Our target was a bacterial glycosyltransferase 2-like domain-containing protein.

Target sequence: MQSGPYLVSAIVSAYNCERFIRGCLIDLESQTIADRTEIIVVNSGSQQNEEAVVYGFQKKYDNIKYIKTDQRESVYAAWNRGILTATGKYITNANTDDRHAAHAFERMTRVLDTRPDIALVYANLWITETENETWDNFTPVGKFVWKDFDPQTLADACYIGPQPMWRKNLHRKYGYFDVLFDSAGDWEFWLRLSQTEKFLHLNEELGLYLKSPASIEHRDLNLSLIEFKRIKRQYAGRKLRWTK

Starting nanobody, numbered sequentially along the chain: QVQLVESGGGSVQAGGSLRLSCAASGYTFKNNAVGWFRQAPGKEREGVAALNSLIGRAYYADSVKGRFTVSLDNAKNTVYLQMNSLKPEDTALYYCAAGDANFGYYAGVFELKYWGQGTQVTVSA

The predicted pose of the binder on its target:
Amino acid sequence: MQSGPYLVSAIVSAYNCERFIRGCLIDLESQTIADRTEIIVVNSGSQQNEEAVVYGFQKKYDNIKYIKTDQRESVYAAWNRGILTATGKYITNANTDDRHAAHAFERMTRVLDTRPDIALVYANLWITETENETWDNFTPVGKFVWKDFDPQTLADACYIGPQPMWRKNLHRKYGYFDVLFDSAGDWEFWLRLSQTEKFLHLNEELGLYLKSPASIEHRDLNLSLIEFKRIKRQYAGRKLRWTK
Amino acid sequence: QVQLVESGGGSVQAGGSLRLSCAASGYTFKNNAVGWFRQAPGKEREGVAALNSLIGRAYYADSVKGRFTVSLDNAKNTVYLQMNSLKPEDTALYYCAAGDANFGYYAGVFELKYWGQGTQVTVSA
Repeated sequence: MQSGPYLVSAIVSAYNCERFIRGCLIDLESQTIADRTEIIVVNSGSQQNEEAVVYGFQKKYDNIKYIKTDQRESVYAAWNRGILTATGKYITNANTDDRHAAHAFERMTRVLDTRPDIALVYANLWITETENETWDNFTPVGKFVWKDFDPQTLADACYIGPQPMWRKNLHRKYGYFDVLFDSAGDWEFWLRLSQTEKFLHLNEELGLYLKSPASIEHRDLNLSLIEFKRIKRQYAGRKLRWTK
Repeated sequence: QVQLVESGGGSVQAGGSLRLSCAASGYTFKNNAVGWFRQAPGKEREGVAALNSLIGRAYYADSVKGRFTVSLDNAKNTVYLQMNSLKPEDTALYYCAAGDANFGYYAGVFELKYWGQGTQVTVSA
């Protein structure tokens, strides 16, 4: 069983996603650099049987770590748990209902390998509406083409997308996702990094985003609006502090 | 010039249903954000339901979850709020608000720039 320095740790938060997790893991094991990729699945009190799917993959692949908690936790707590066990140089999120191009990790790691001044890379995605489509067989209904990085515009709205890749060592300097957020914790973390770090937008599509009308969120809308106002107050009018 | 016009308010007995509509001119809801807010007399305005059409996610206040549904008809450029199992506590002036979508993995926050004039909903015991 291989253990040692991986290039990438892909963090998979799993909760009631049994119908999606197989496709997610297939994409991660199909990466052109899968042999340098660690997969960390964090099952946070799921009521479904993602565990059986993960165990099936672990019989075939030796690069999968599985963490299960008895209680549901926020996605930010789950991501932090996975990152704390990660051994890769780079971290990326892998949402179970989204898909990856086979070359996605190779492309993003090449940017980070060749550009030491870049802390985080993010790319575009096709938008799909049918569950479990694949990179090689999907029907697009749109596309996310993100803005090029500008820390001032990032404070206006989050455009990093769901599949960024960043340097693991940033967590030593900046900490982790703030688990007190319900819905905007990723935006806050990117803003926290962007005060002194540079990001790079890859203007190419490296994944599929599932736009599902059946996605149900149990979030308090008013709490989400409070988080938005808090982030805007904290980061609006900020001064840039990175070196050129 | 952006205008949002709400309709569908009225009086109903507790347990009844109403459907609110919000039509926009000078603004397209597709791939943007829209929310429903309400204000009862003497109370602060509160969020009721919202839709981030860019990422395809809906949000609800805990007090209305399971009873209210927000939806968007792109062809008519109209947002609806279906209100079922209405309670006297739902009595309020209901506003439609719209603005730019915000994307983060779980960030459903909105910058709501445009506001309608409101439609009254009254629920009697």

The structures and effects I describe come from a structural model, so they are plausible predictions that no experiment has checked.

## Step 1: Positions 57 and 105

We began with two replacements in the binder: tyrosine in place of Arg57 in CDR2, and arginine in place of Tyr105 in CDR3. The result was a far poorer predicted binder. Arg57 had formed a salt bridge with the target's Glu217, while Tyr105 had rested against its Trp79 and Asn95. The variant could not be placed reliably on the target, so we could not divide the blame, and we kept the starting design.

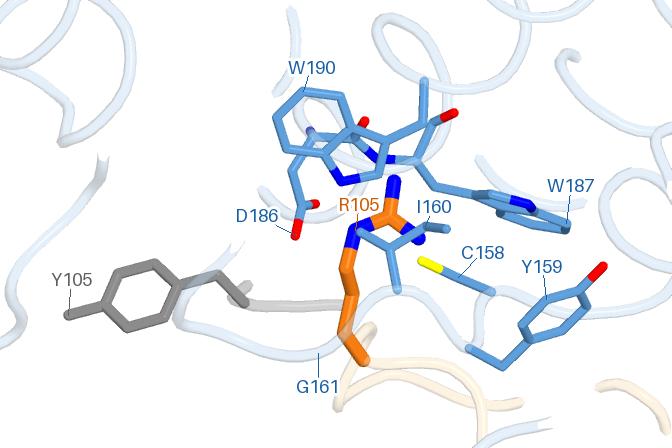
Arginine (orange) in place of Tyr105 (gray), laid onto the earlier pose, with target residues in blue, including Cys158, Asp186 and Trp187. Throughout, dashed lines are the polar contacts of just the one model drawn; the text goes by what most predictions agree on, which may be fewer bonds.

## Step 2: Position 53

With alanine in place of Ser53 in CDR2, computed binding stayed about level. Both residues hydrogen-bonded to the target's Lys211 through their backbone, which suggested that the serine hydroxyl was dispensable. We stayed with serine.

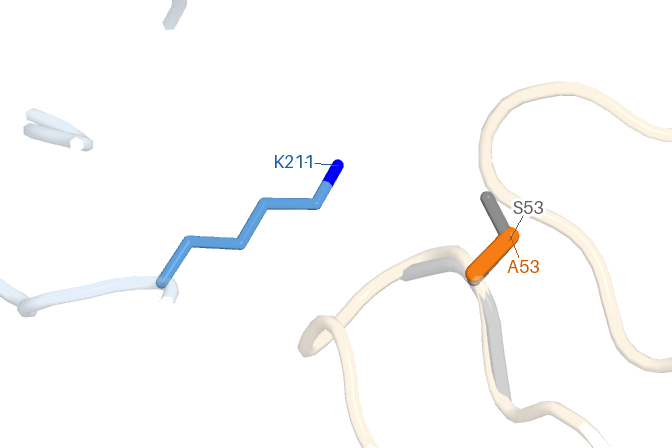
Alanine in place of Ser53, beside the target's Lys211.

## Step 3: Position 109

Next came leucine in place of Val109 in CDR3, and computed binding went down. Valine had touched the target's Trp187 and Phe228; leucine held only Phe228. Elsewhere in the loop, the binder's Asn102 and Phe103 lost their hydrogen bonds to the target's Cys158, though other bonds formed. Leucine's shape may have shifted the loop, and valine stayed.

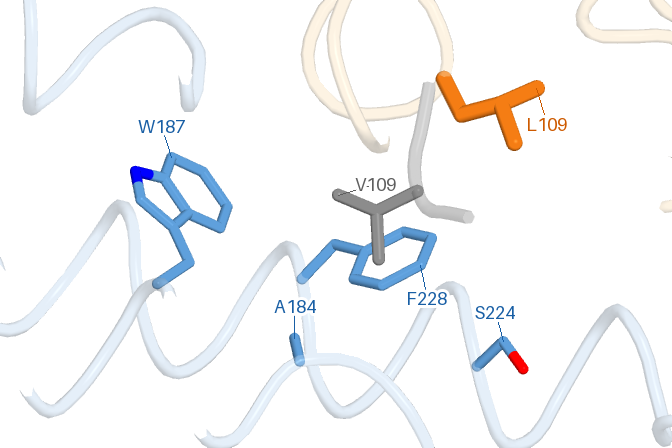
Leucine in place of Val109, with the target's Trp187 and Phe228.

## Step 4: Position 58

Histidine in place of Ala58 in CDR2 made no real difference to the prediction. Either residue only grazed the target's Glu217, so the larger side chain apparently found little to hold. The replacement was not kept.

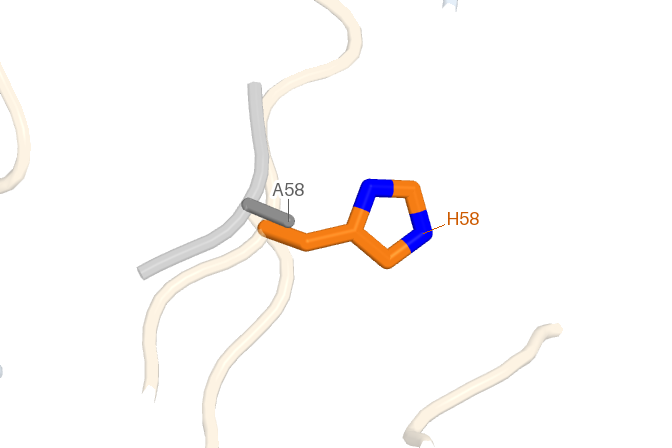
Histidine in place of Ala58, with no target residue near enough to draw.

## Step 5: Positions 56 and 109

We then had asparagine in place of Gly56 in CDR2, together with proline in place of Val109. This variant was inferior by the score and was dropped. Glycine had hardly met the target, whereas asparagine lay against its Lys211 and Ile216 and hydrogen-bonded to the backbone of Ser212 and Glu217. Proline, however, gave up valine's aromatic partners, and the binder's Ile55 and Ala107 lost backbone hydrogen bonds. Those losses may have outweighed the gains, though neither replacement was tested alone.

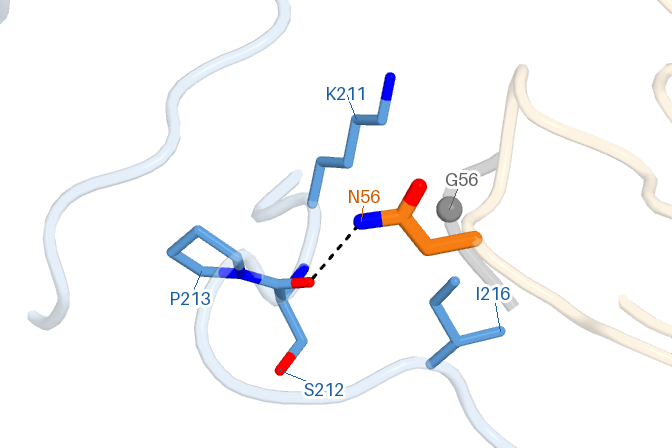
Asparagine in place of Gly56, with the target's Lys211, Ser212 and Ile216.

## Step 6: Position 103

Tyrosine in place of Phe103 in CDR3 left predicted binding essentially unchanged. The ring stayed against the target's Trp146, exchanged Phe144 for Gly161 and Pro162, and the backbone bond to Cys158 survived. Either aromatic seemed to fit, and the starting design remained the best design so far.

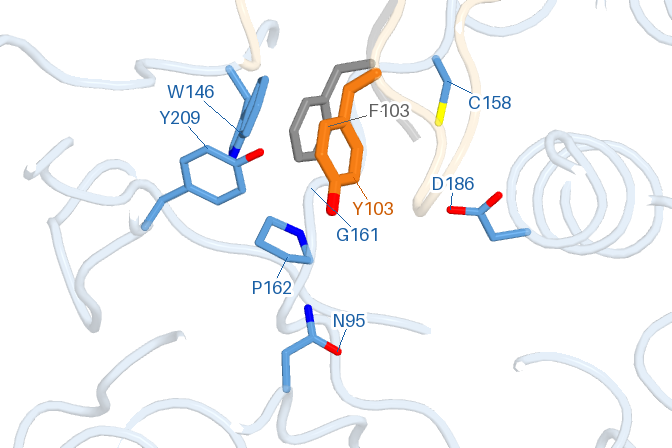
Tyrosine in place of Phe103, with the target's Trp146, Cys158, Gly161 and Pro162.

## Step 7: Positions 55 and 59

This step paired methionine in place of Ile55 with arginine in place of Tyr59, both in CDR2. It gave a better predicted binder. Methionine kept the backbone hydrogen bond to the target's Tyr209 but lost isoleucine's packing there.

Now consider position 59. Tyrosine had leaned on the target's Leu221 alone. Arginine lay along Glu217, Arg219, Asp220 and Leu221, hydrogen-bonded to Ser224, and formed salt bridges with Asp182 and Glu217. A long, positive side chain plausibly suited this acidic patch, although the step could not separate the two replacements. Both went into the new best design so far.

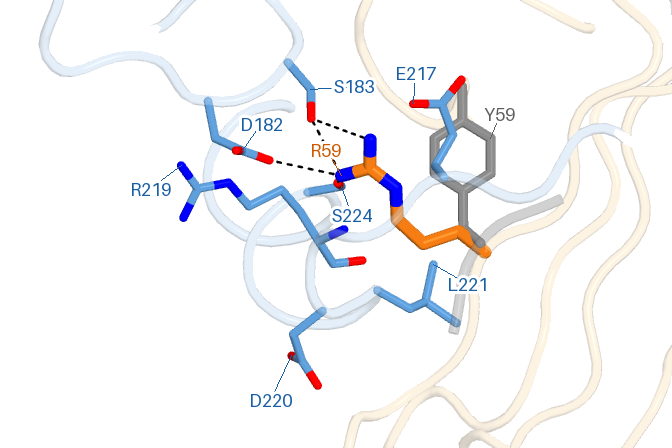
Arginine in place of Tyr59, with the target's Asp182, Glu217, Leu221 and Ser224.

## Step 8: Positions 56 and 105

With glutamate in place of Gly56 and glutamine in place of Tyr105, computed binding fell sharply. Glycine had skimmed the target's Lys211, Ser212 and Ser215, and tyrosine had sat against Val75 and Trp79. The model found no dependable arrangement for the new complex. As in step 1, removing that tyrosine was a suspect, but its companion replacement could have been responsible. We kept neither.

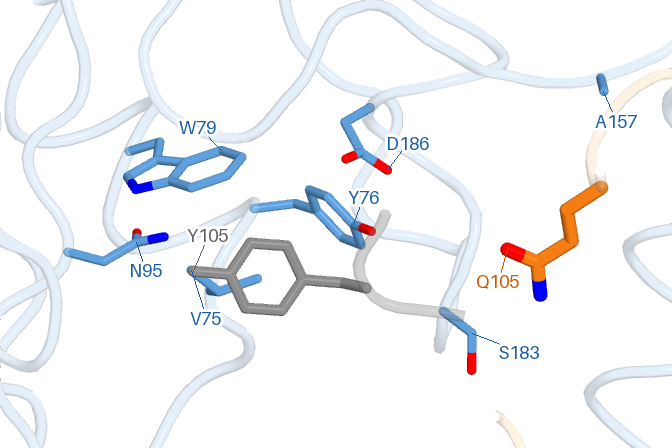
Glutamine in place of Tyr105, laid onto the earlier pose, with the target's Val75, Trp79 and Asp186.

## Step 9: Position 109

Phenylalanine in place of Val109 came out roughly even by the score. Valine's contact with the target's Phe228 disappeared, and the new ring only brushed Leu225. But the binder's neighbouring Phe110 took over against Phe228, which may have compensated. Valine was retained.

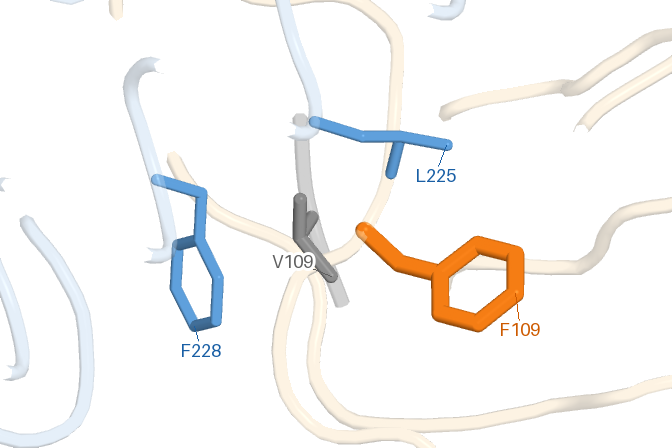
Phenylalanine in place of Val109, with the target's Leu225 and Phe228.

## Step 10: Position 31

In CDR1, tryptophan in place of Asn31 was expected to hurt. Asparagine had made only glancing contact with the target's Lys211, and the big indole added just a light touch on Val141. The contacts did not explain the decline, and we left this replacement behind.

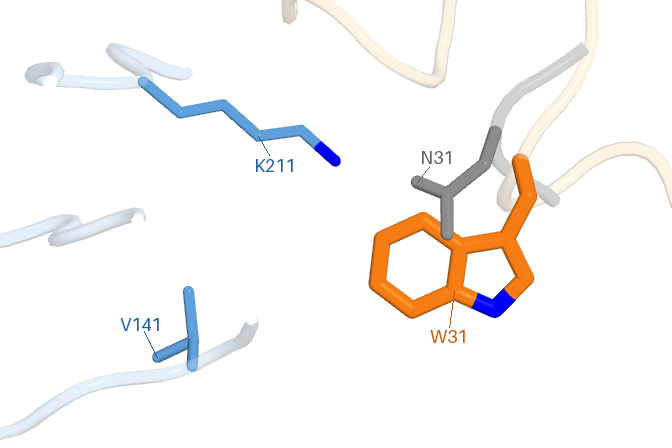
Tryptophan in place of Asn31, with the target's Val141 and Lys211.

## Step 11: Position 57

Alanine in place of Arg57 produced a poorer predicted binder. Arginine had both packed and paired its charge with the target's Glu217; alanine scarcely reached Ser215. The binder's Arg59 also lost its salt bridge to Glu217 and its packing on Arg219 and Asp220. I took this to mean that Arg57 helped seat CDR2 against that loop, and it stayed.

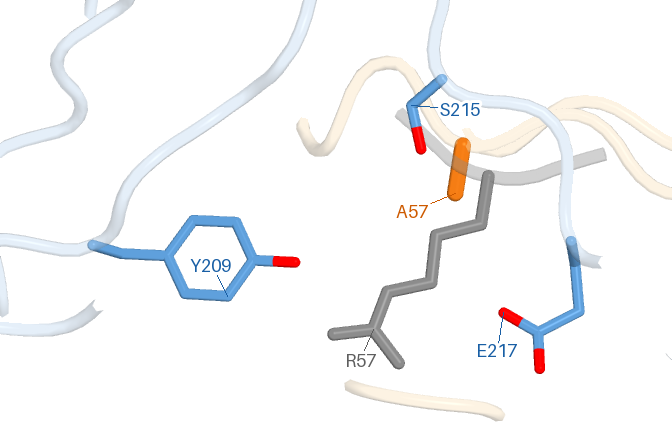
Alanine in place of Arg57, with the target's Tyr209, Ser215 and Glu217.

## Step 12: Position 100

Then came glutamate in place of Asp100 in CDR3, and computed binding went up by a wide margin. Aspartate had made no lasting contact. Glutamate formed a salt bridge with the target's Lys147 and packed against Ala157. The charge was the same, so the extra methylene probably supplied the reach. The binder's Tyr106 also gained a hydrogen bond to the backbone of the target's Val75, although Arg59 lost its salt bridge to the target's Glu217. This became the best design so far.

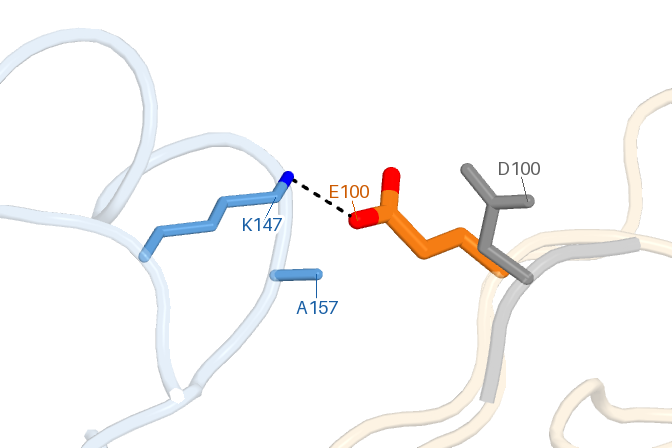
Glutamate in place of Asp100, with the target's Lys147 and Ala157.

## Step 13: Position 58

Proline in place of Ala58 was far inferior by the score. By now, alanine's backbone was hydrogen-bonded to the target's Ser215 and Glu217, and proline preserved only the Glu217 bond. Remember that histidine had been tolerated here on the starting design. Proline has no amide hydrogen to donate and restricts the backbone, so the trouble probably lay in the main chain. We kept alanine.

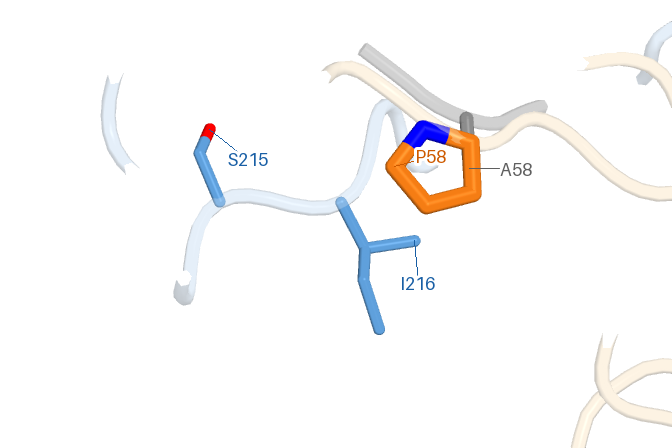
Proline in place of Ala58, with the target's Ser215 and Ile216.

## Step 14: Position 109

Aspartate in place of Val109 was expected to hurt badly. The packing against the target's Phe228 vanished, with no stable contact replacing it, and the binder's Asn102 lost its hydrogen bond to the target's Cys158. A carboxylate was presumably a poor match for this aromatic surface, and it was discarded.

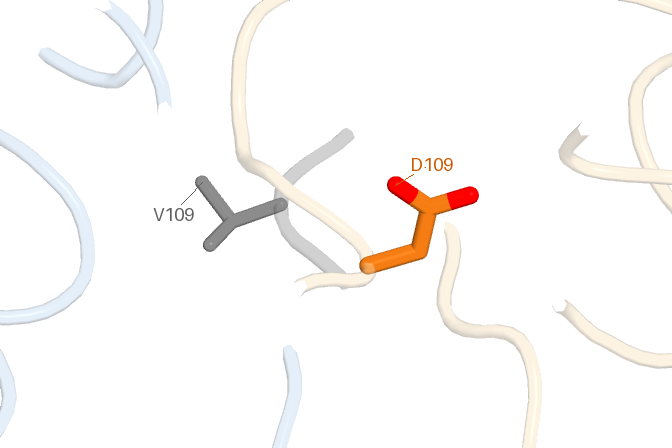
Aspartate in place of Val109, with the old binder laid onto the new pose and no target residue near enough to draw.

## Step 15: Position 55

Isoleucine in place of Met55 restored the original residue and made a much poorer predicted binder. Methionine had only skirted the target's Tyr209 and Lys211, while isoleucine packed against Tyr209, so the local contacts did not account for the result. Farther away, the binder's Glu100, Phe103 and Tyr106 lost contacts with the target's Ala157, Phe144 and Val75, respectively. Perhaps flexible methionine let the whole binder settle better. It mattered in this background, and we kept it.

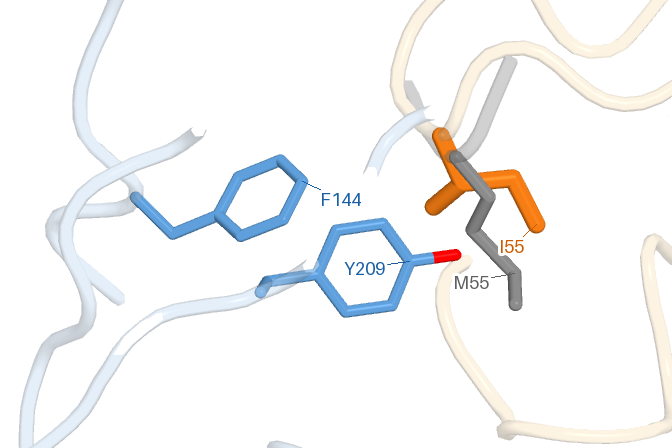
Isoleucine in place of Met55, with the target's Phe144 and Tyr209.

## Step 16: Position 105

With valine in place of Tyr105, computed binding dropped. Valine still touched the target's Val75 and Trp79 and kept the backbone hydrogen bond to Asp186, but no longer reached Asn95. The binder's Glu100 and Tyr106 again lost contacts. The smaller residue probably filled the site less well, so tyrosine stayed.

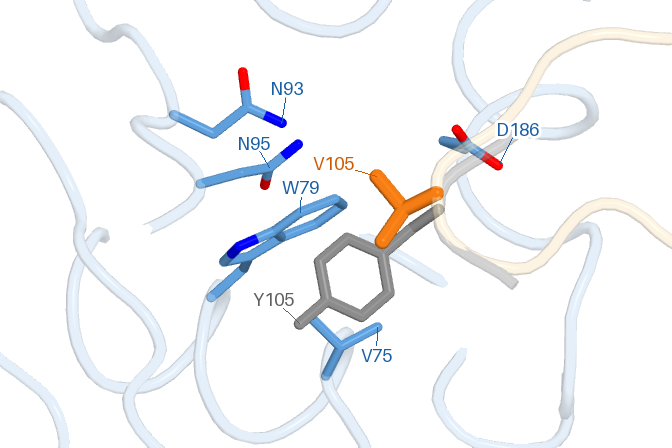
Valine in place of Tyr105, with the target's Val75, Trp79, Asn95 and Asp186.

## What this target wants

The best design overall came from step 12. It carried methionine in place of Ile55, arginine in place of Tyr59 and glutamate in place of Asp100, and was a far better predicted binder than the start.

Final sequence: QVQLVESGGGSVQAGGSLRLSCAASGYTFKNNAVGWFRQAPGKEREGVAALNSLMGRARYADSVKGRFTVSLDNAKNTVYLQMNSLKPEDTALYYCAAGEANFGYYAGVFELKYWGQGTQVTVSA

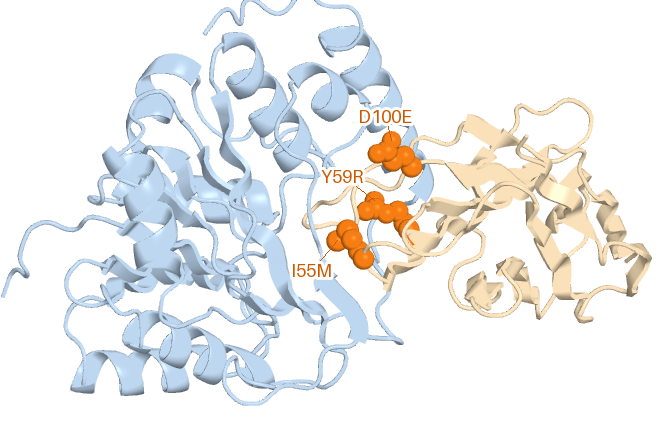
The final complex, with the target in pale blue, the binder in pale orange and the changed side chains as orange spheres.

So what did the predictions favor? In CDR3, they favored glutamate at 100, long enough to reach the target's Lys147, and an aromatic at 103 against its Trp146. They preferred tyrosine at 105, beside the target's Val75, Trp79 and Asn95. At 109, valine suited the target's Phe228 and phenylalanine was tolerated, but leucine and especially aspartate were disfavored.

In CDR2, they favored methionine over isoleucine at 55 and arginine over alanine at 57. Arginine at 59 lay along the target's loop from Glu217 to Leu221, though it was never tested alone. The binder's Tyr106 and framework residues Phe37, Tyr60 and Asp62 also supported the modelled interface, but were never varied.

The predictions argued against proline at 58, where the backbone bonded to the target, and against tryptophan at 31. The clearest computed gain from a single replacement came from giving an existing charge just enough length to meet its partner.